Scientist: The target is methylated-DNA--protein-cysteine methyltransferase from Rhodospirillales: MPRLTINTPVGLLTIVERGCAIKKICWSTSQKNEKTKLLLGAQKELENYFEGKLTRFTVPINPYGTSFQRKVWNSMAEIPFGKTATYGQIASTLHTSPRAVGNACSKNPLPIIIPCHRVIGGNGALNGYTGGKGLKTKLFLINHENNS

The starting design is an 87-residue minibinder: MELEFTREELRRYFNNFLSIILSILAEQAKNVKSEEDMKQFEENAKESAEQFKEQVREVMDDEEDIKFIFKKADREFEEFMKRVKKQ

The two are predicted to dock like this:
Amino acid sequence: MPRLTINTPVGLLTIVERGCAIKKICWSTSQKNEKTKLLLGAQKELENYFEGKLTRFTVPINPYGTSFQRKVWNSMAEIPFGKTATYGQIASTLHTSPRAVGNACSKNPLPIIIPCHRVIGGNGALNGYTGGKGLKTKLFLINHENNS
Amino acid sequence: MELEFTREELRRYFNNFLSIILSILAEQAKNVKSEEDMKQFEENAKESAEQFKEQVREVMDDEEDIKFIFKKADREFEEFMKRVKKQ
Repeated sequence: MPRLTINTPVGLLTIVERGCAIKKICWSTSQKNEKTKLLLGAQKELENYFEGKLTRFTVPINPYGTSFQRKVWNSMAEIPFGKTATYGQIASTLHTSPRAVGNACSKNPLPIIIPCHRVIGGNGALNGYTGGKGLKTKLFLINHENNS
Repeated sequence: MELEFTREELRRYFNNFLSIILSILAEQAKNVKSEEDMKQFEENAKESAEQFKEQVREVMDDEEDIKFIFKKADREFEEFMKRVKKQ
């Protein structure tokens, strides 16, 4: 699978392509980098996002997951740049529990592009972040979007 | 470049996050109709303040920075609750 490591304000990310779509973003480096048209397009959109020039990703994605996980990830993808939603709000929309939504959020294979950092508790809890530097990365992304 | 925050950046990030929490609580306050609702809302706001402080301790290591953020949060929550009760 073609891969490209990029340098971002939240650290080194490796973008993984499968077929005609982005499959995964990893919080690691790859020694085998390939500059496919799709990976360069994803790199450009992520660069524009961190520069405050992009509020909606258009690169094709194909995250692997259960039917339920994909429903949660699709609902998160609808949260606008600079806005937040609660786990309870998503759970109500999907007729499930906030705990089930949180579990699916923690398994997001495409951090940043699928904006799990925009989901917080109804009491304002950050509730964790599985990538990067954990809550520090979540705080950074929330603040980045509010200052753009 | 690796993600690294100065002490001032972390203070700013938590101040902004506190504002987000208070906005969530302000929206919930619109549903407070009775004295029973107000008592429940006060308990919910106290839980939100405690959760905020727990998250500050999870992210920050410097006790002077933590004390500074906690003092500011206590003031902001107190002032917020005064505004809600004034309604």

How does it sit?

Colleague: All structures and binding effects here are computed, so none is an experimental finding. The binder's opening loop lays L3 and F5 against target K136 and F140, while its E2 forms a salt bridge with K133. Binder helix 1 runs from target N143 across L139 and L126 to the loop around G122. Helix 2 follows that loop from N123 to L126 and reaches target L135.

Scientist: Take N16->A, I20->T, Q28->I and V59->A together. Binder N16 hydrogen-bonds to target N143 and Q28 to the G122 backbone. I20 grazes the area around I142, and V59 rests on K136 and L139.

Colleague: This design ranks far worse, and the model cannot place it reliably. Removing hydrogen-bonding groups while shrinking hydrophobic side chains may cost too much, but no single change can be blamed.

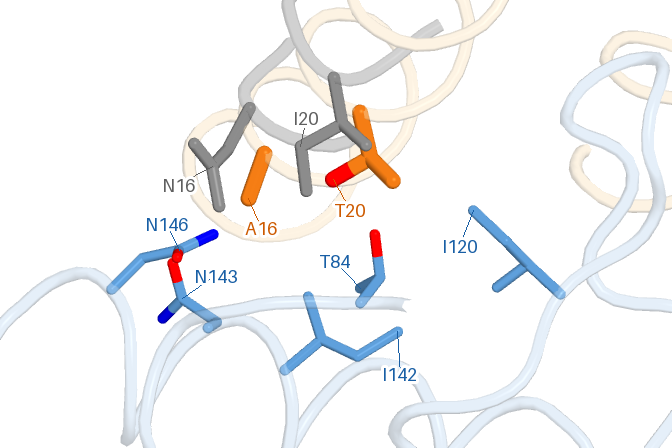
I20->T and N16->A near target T84, I120, I142, N143 and N146, with old side chains gray, new ones orange and target residues blue. Each close-up shows one of several predicted models, with close polar atoms joined by dashes; the text counts only contacts that most of the models share.

Scientist: What about Q51->V, where the binder's helix 2 lies against target A125?

Colleague: Predicted binding is stronger, making this the reference. Valine keeps the A125 contact, while binder E47 gains a hydrogen bond to target N123 and Q55 gains one to the G124 backbone. A compact nonpolar side chain probably suits alanine's methyl group and lets its neighbors settle against the loop.

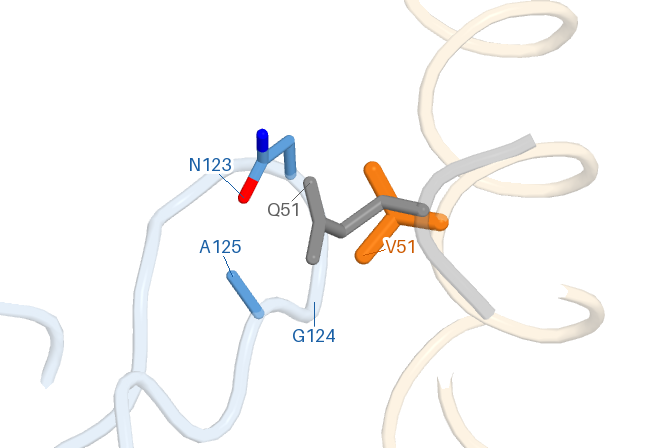
Q51->V beside target N123, G124 and A125.

Scientist: And V51->Y, putting a ring on that A125 contact?

Colleague: It comes out behind in the prediction. Tyrosine touches both N123 and A125, but the binder loses hydrogen bonds to target N123 and N143, along with the K133 salt bridge. The ring may be too bulky, shifting the binder. Valine stays.

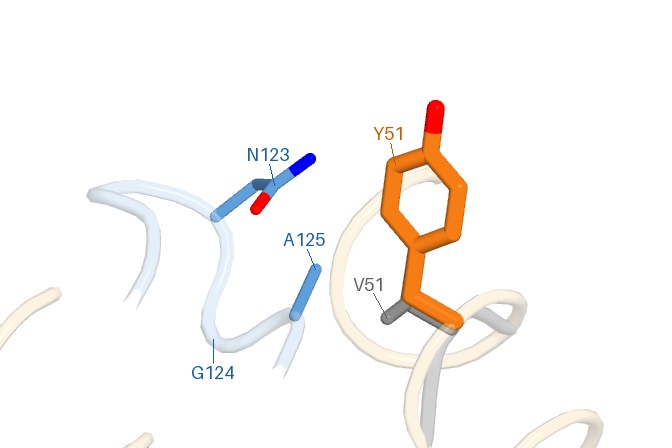
V51->Y with target N123, G124 and A125.

Scientist: Binder Q28 bonds to the backbone of target G122. What does Q28->K do?

Colleague: The prediction hardly moves, so glutamine remains. Lysine makes the same hydrogen bond, suggesting that either long side chain can serve as the donor.

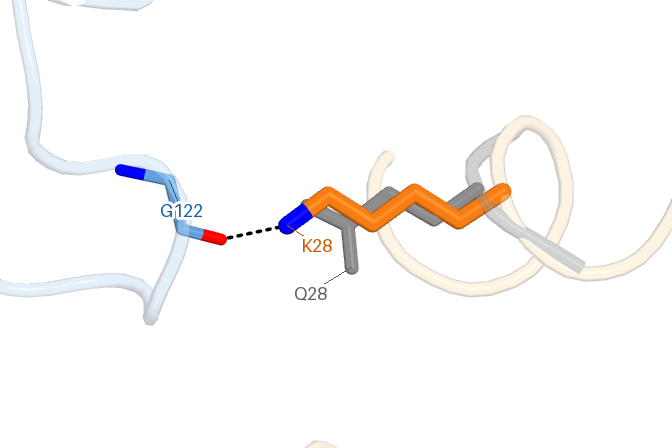
Q28->K next to target G122.

Scientist: Consider F5->D, F17->I, S48->L and E58->F. Binder F5 covers target K136 and F140, F17 covers L126 and L139, S48 bonds to the N123 backbone, and E58 leans on L135.

Colleague: That is a far poorer predicted binder, with no dependable placement, and it is dropped. Putting a charge against F140 or removing serine's hydroxyl could be costly, though the changes cannot be separated.

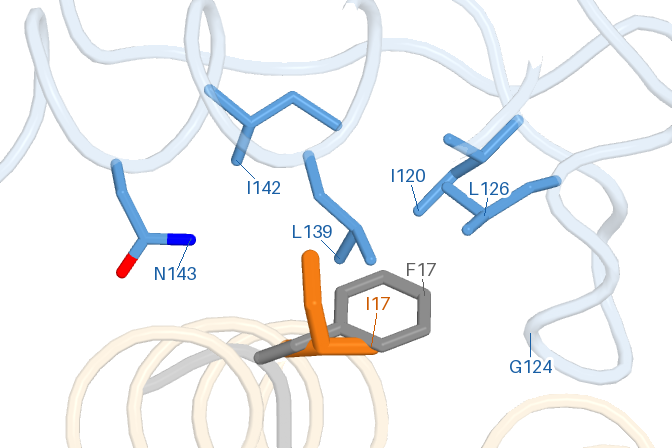
F17->I, overlaid on the earlier design's pose, among target I120, L126, L139 and I142.

Scientist: F14->Y adds just a hydroxyl to a helix 1 ring that sits against target L139. Does it matter?

Colleague: It is expected to hurt greatly. Tyrosine holds no consistent target contact, and although binder Y13 now reaches L139, that evidently does not compensate. The hydroxyl may be hard to bury in these nonpolar surroundings. The reference keeps phenylalanine.

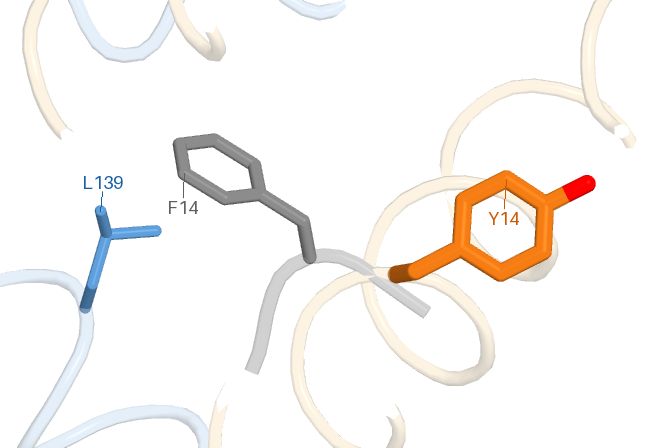
F14->Y near target L139.

Scientist: Back at target A125, how does the binder fare with V51->L?

Colleague: It ranks about level, and valine is retained. Leucine touches N123 as well as A125, and binder N16 gains a hydrogen bond to target N146, but E47 loses its bond to N123. There seems to be room for a somewhat larger aliphatic group, without a net benefit.

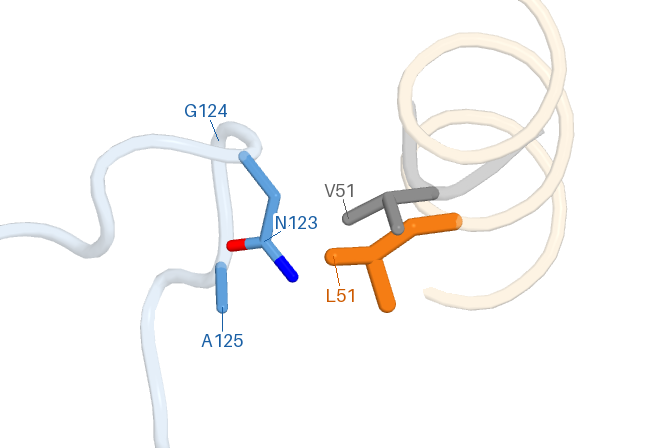
V51->L alongside target N123, G124 and A125.

Scientist: In the reference, L3 in the binder's opening loop touches target P9 and V10. What happens with L3->H?

Colleague: The design ranks better and becomes the reference. Histidine keeps only P9, while binder Y13 picks up target L139 and F17 picks up I120. The benefit may come from helix 1 seating differently, since histidine's own contacts do not explain it.

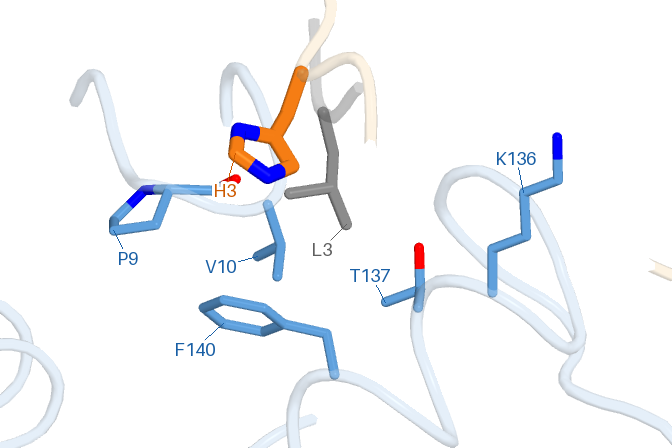
L3->H amid target P9, V10, K136, T137 and F140.

Scientist: What of M38->R? That helix 2 methionine has no lasting contact with the target.

Colleague: Predicted binding is essentially unchanged, so it is not adopted. Arginine also stays clear of the target, which probably explains why the added charge matters little.

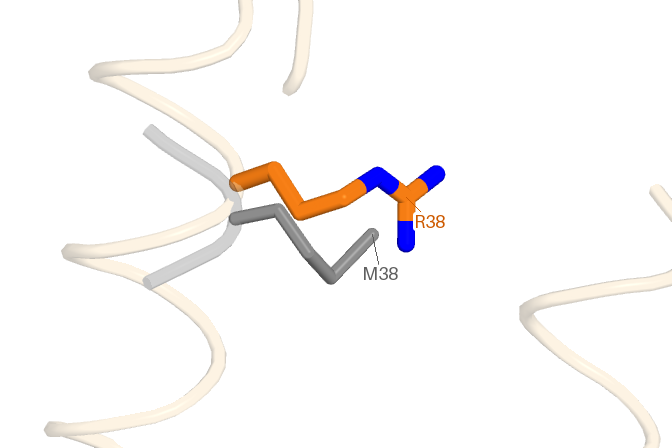
M38->R, with no target residue near enough to show.

Scientist: Suppose M1->S, H3->L, F17->L and E47->Q come together. Binder M1 has no stable contact, H3 touches target P9, F17 spans I120, L126 and L139, and E47 bonds to N123.

Colleague: The combination comes out ahead in the prediction and is the new reference. S1 brushes target K133, and the restored L3 now lies on K133, K136 and T137. L17 keeps only L126, Q47 lets go of N123, and binder N16 gains a hydrogen bond to N146. Leucine may nestle well against the lysines' carbon chains, but histidine was preferred earlier, so the gain belongs only to the set.

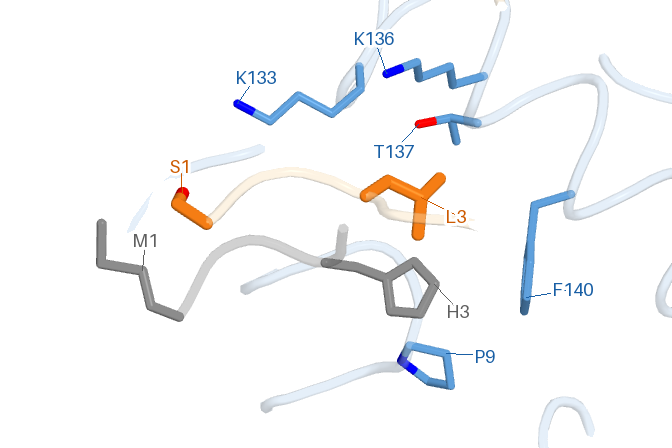
H3->L and M1->S near target P9, K133, K136, T137 and F140.

Scientist: How about R12->K, I24->S, K30->A and V51->T? Binder R12 skims target N143 and N147, I24 presses on T86, I120 and G122, K30 has no regular partner, and V51 meets A125.

Colleague: Predicted binding is much weaker, and none is carried forward. K12 bonds to target N147, and T51 bonds to N123 while keeping A125. S24 only grazes G122, and A30 remains off the interface. The new hydrogen bonds may not repay the loss of nonpolar surface at 24 and 51, though neither is isolated.

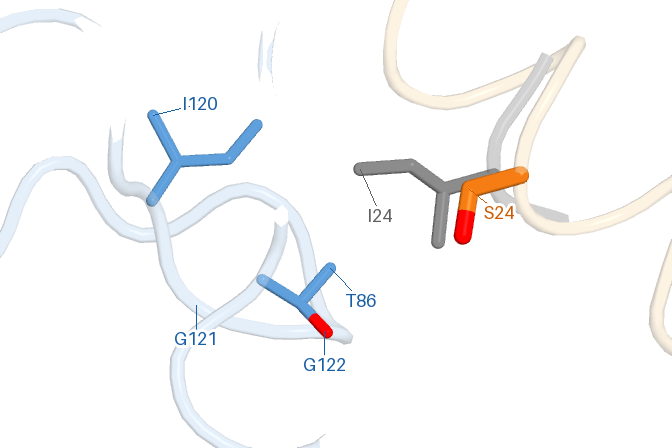
I24->S facing target T86, I120, G121 and G122.

Scientist: And E50->A, at a helix 2 position with no persistent target contact?

Colleague: It is expected neither to help nor to hurt, so glutamate stays. Alanine finds no partner either, and the charge appears dispensable.

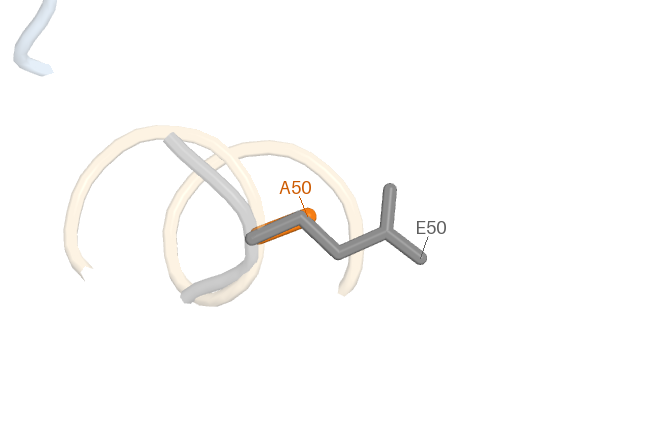
E50->A, with no target residue within drawing range.

Scientist: What if I24->S is paired with A49->P? Binder I24 still lies on target T86, I120 and G122, while A49 in helix 2 makes no sustained contact.

Colleague: This is a better predicted binder, and it takes over as the reference. S24 just brushes T86 and I120, and P49 stays off the target. Binder N44 now packs against target G122 and N123, and Q47 bonds to N123, although N16 loses N146. Proline often bends a helix and might, with the smaller serine, bring helix 2 toward the loop. Neither change earns the credit alone, but serine at 24 is evidently tolerable in this setting.

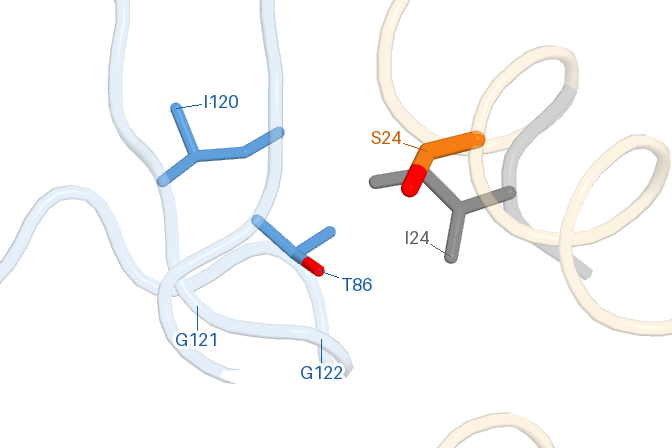
I24->S with target T86, I120, G121 and G122.

Scientist: Then S48->Y with V59->L? Binder S48 bonds to the backbone of target N123, and V59 contacts L135 and K136.

Colleague: The pair falls far behind in the prediction and is set aside. Y48 lies on G122 and N123 and bonds to the G122 backbone instead, while L59 keeps valine's partners. Binder N44 loses its hold on the loop, so tyrosine may be crowding it out, though leucine could contribute to the drop.

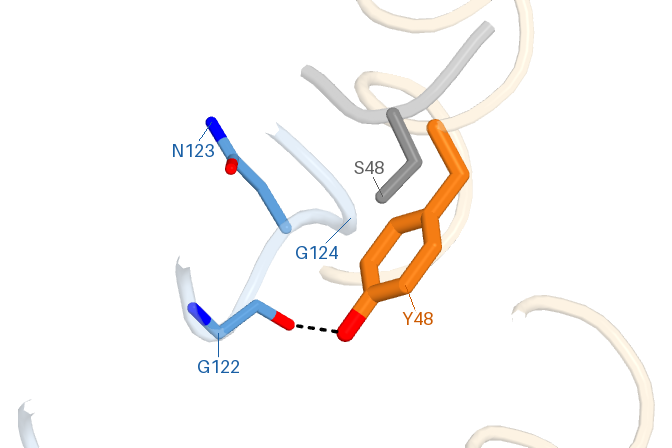
S48->Y against target G122, N123 and G124.

Scientist: Binder Q47 hydrogen-bonds to target N123. What follows from Q47->R?

Colleague: The ranking is much the same, and glutamine is kept. Arginine only skims N123, and binder E2 loses its salt bridge with target K133. Neither interaction seems decisive here.

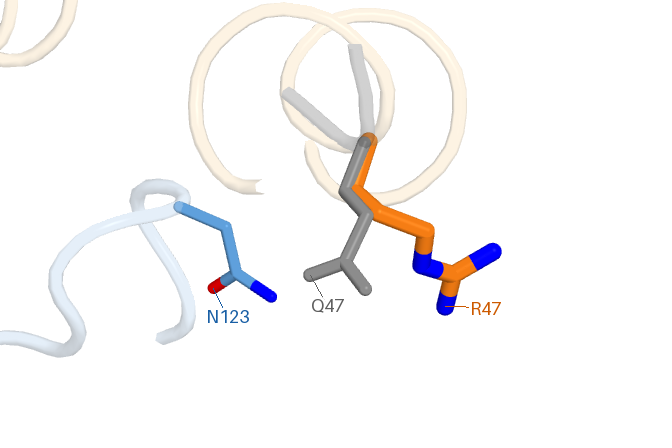
Q47->R beside target N123.

Scientist: What about I20->M with S48->V? Binder I20 lightly touches target T84, I120, I142 and N146, and S48 has its N123 backbone bond.

Colleague: It ranks worse, so the reference stands. M20 packs against T84 and I142, and V48 touches N123 but has no hydroxyl to bond with it. Binder N44 trades packing on G122 for a backbone hydrogen bond, and the K133 salt bridge goes. Losing serine's bond may outweigh the added packing, though methionine could also be responsible.

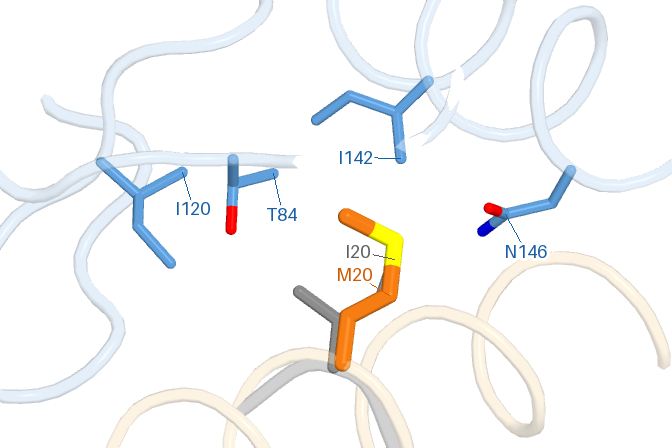
I20->M near target T84, I120, I142 and N146.

Scientist: Which design is best overall?

Colleague: The one carrying M1->S, F17->L, I24->S, E47->Q, A49->P and Q51->V, with leucine back at 3. It is a far better predicted binder than the start, and its interface is modelled with confidence: SELEFTREELRRYFNNLLSIILSSLAEQAKNVKSEEDMKQFEENAKQSPEVFKEQVREVMDDEEDIKFIFKKADREFEEFMKRVKKQ

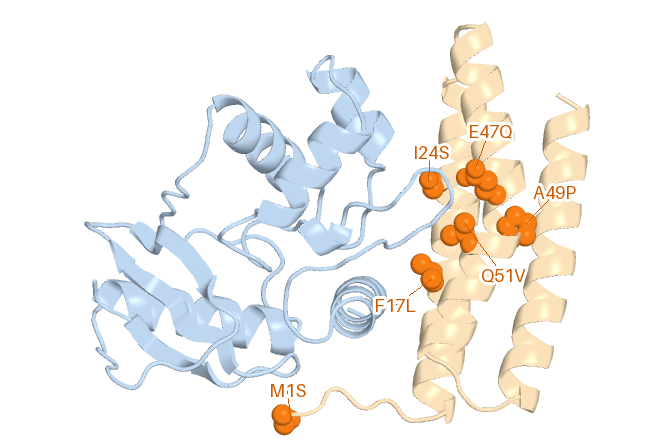
The final complex, with the target pale blue, the binder pale orange and side chains that differ from the start as orange spheres.

Scientist: So what does this target want from a binder?

Colleague: The predictions favor nonpolar cover over target L126, L139 and F140 and the carbon chain of K136, supplied by binder F5, Y13, F14, L17 and V59. Leucine or histidine can serve at 3, depending on context. Against target A125, they favor a modest aliphatic residue at 51, valine or leucine.

Along the target's G122 to L126 loop, the favored design offers backbone hydrogen bonds from binder Q28, S48 and Q55, with lysine acceptable at 28 and N44 packing alongside. Binder N16 supplies a polar partner for target N143. Small S24 and P49 are favored as a pair, while the substitutions at 38 and 50, off the interface, make little difference.

The clearest things to avoid are tyrosine at 14 and at 51. Larger residues at 48 also look unfavorable, although each came with other changes. Added contacts alone do not assure stronger predicted binding, and the fit of helix 2 against the target's loop appears to matter more.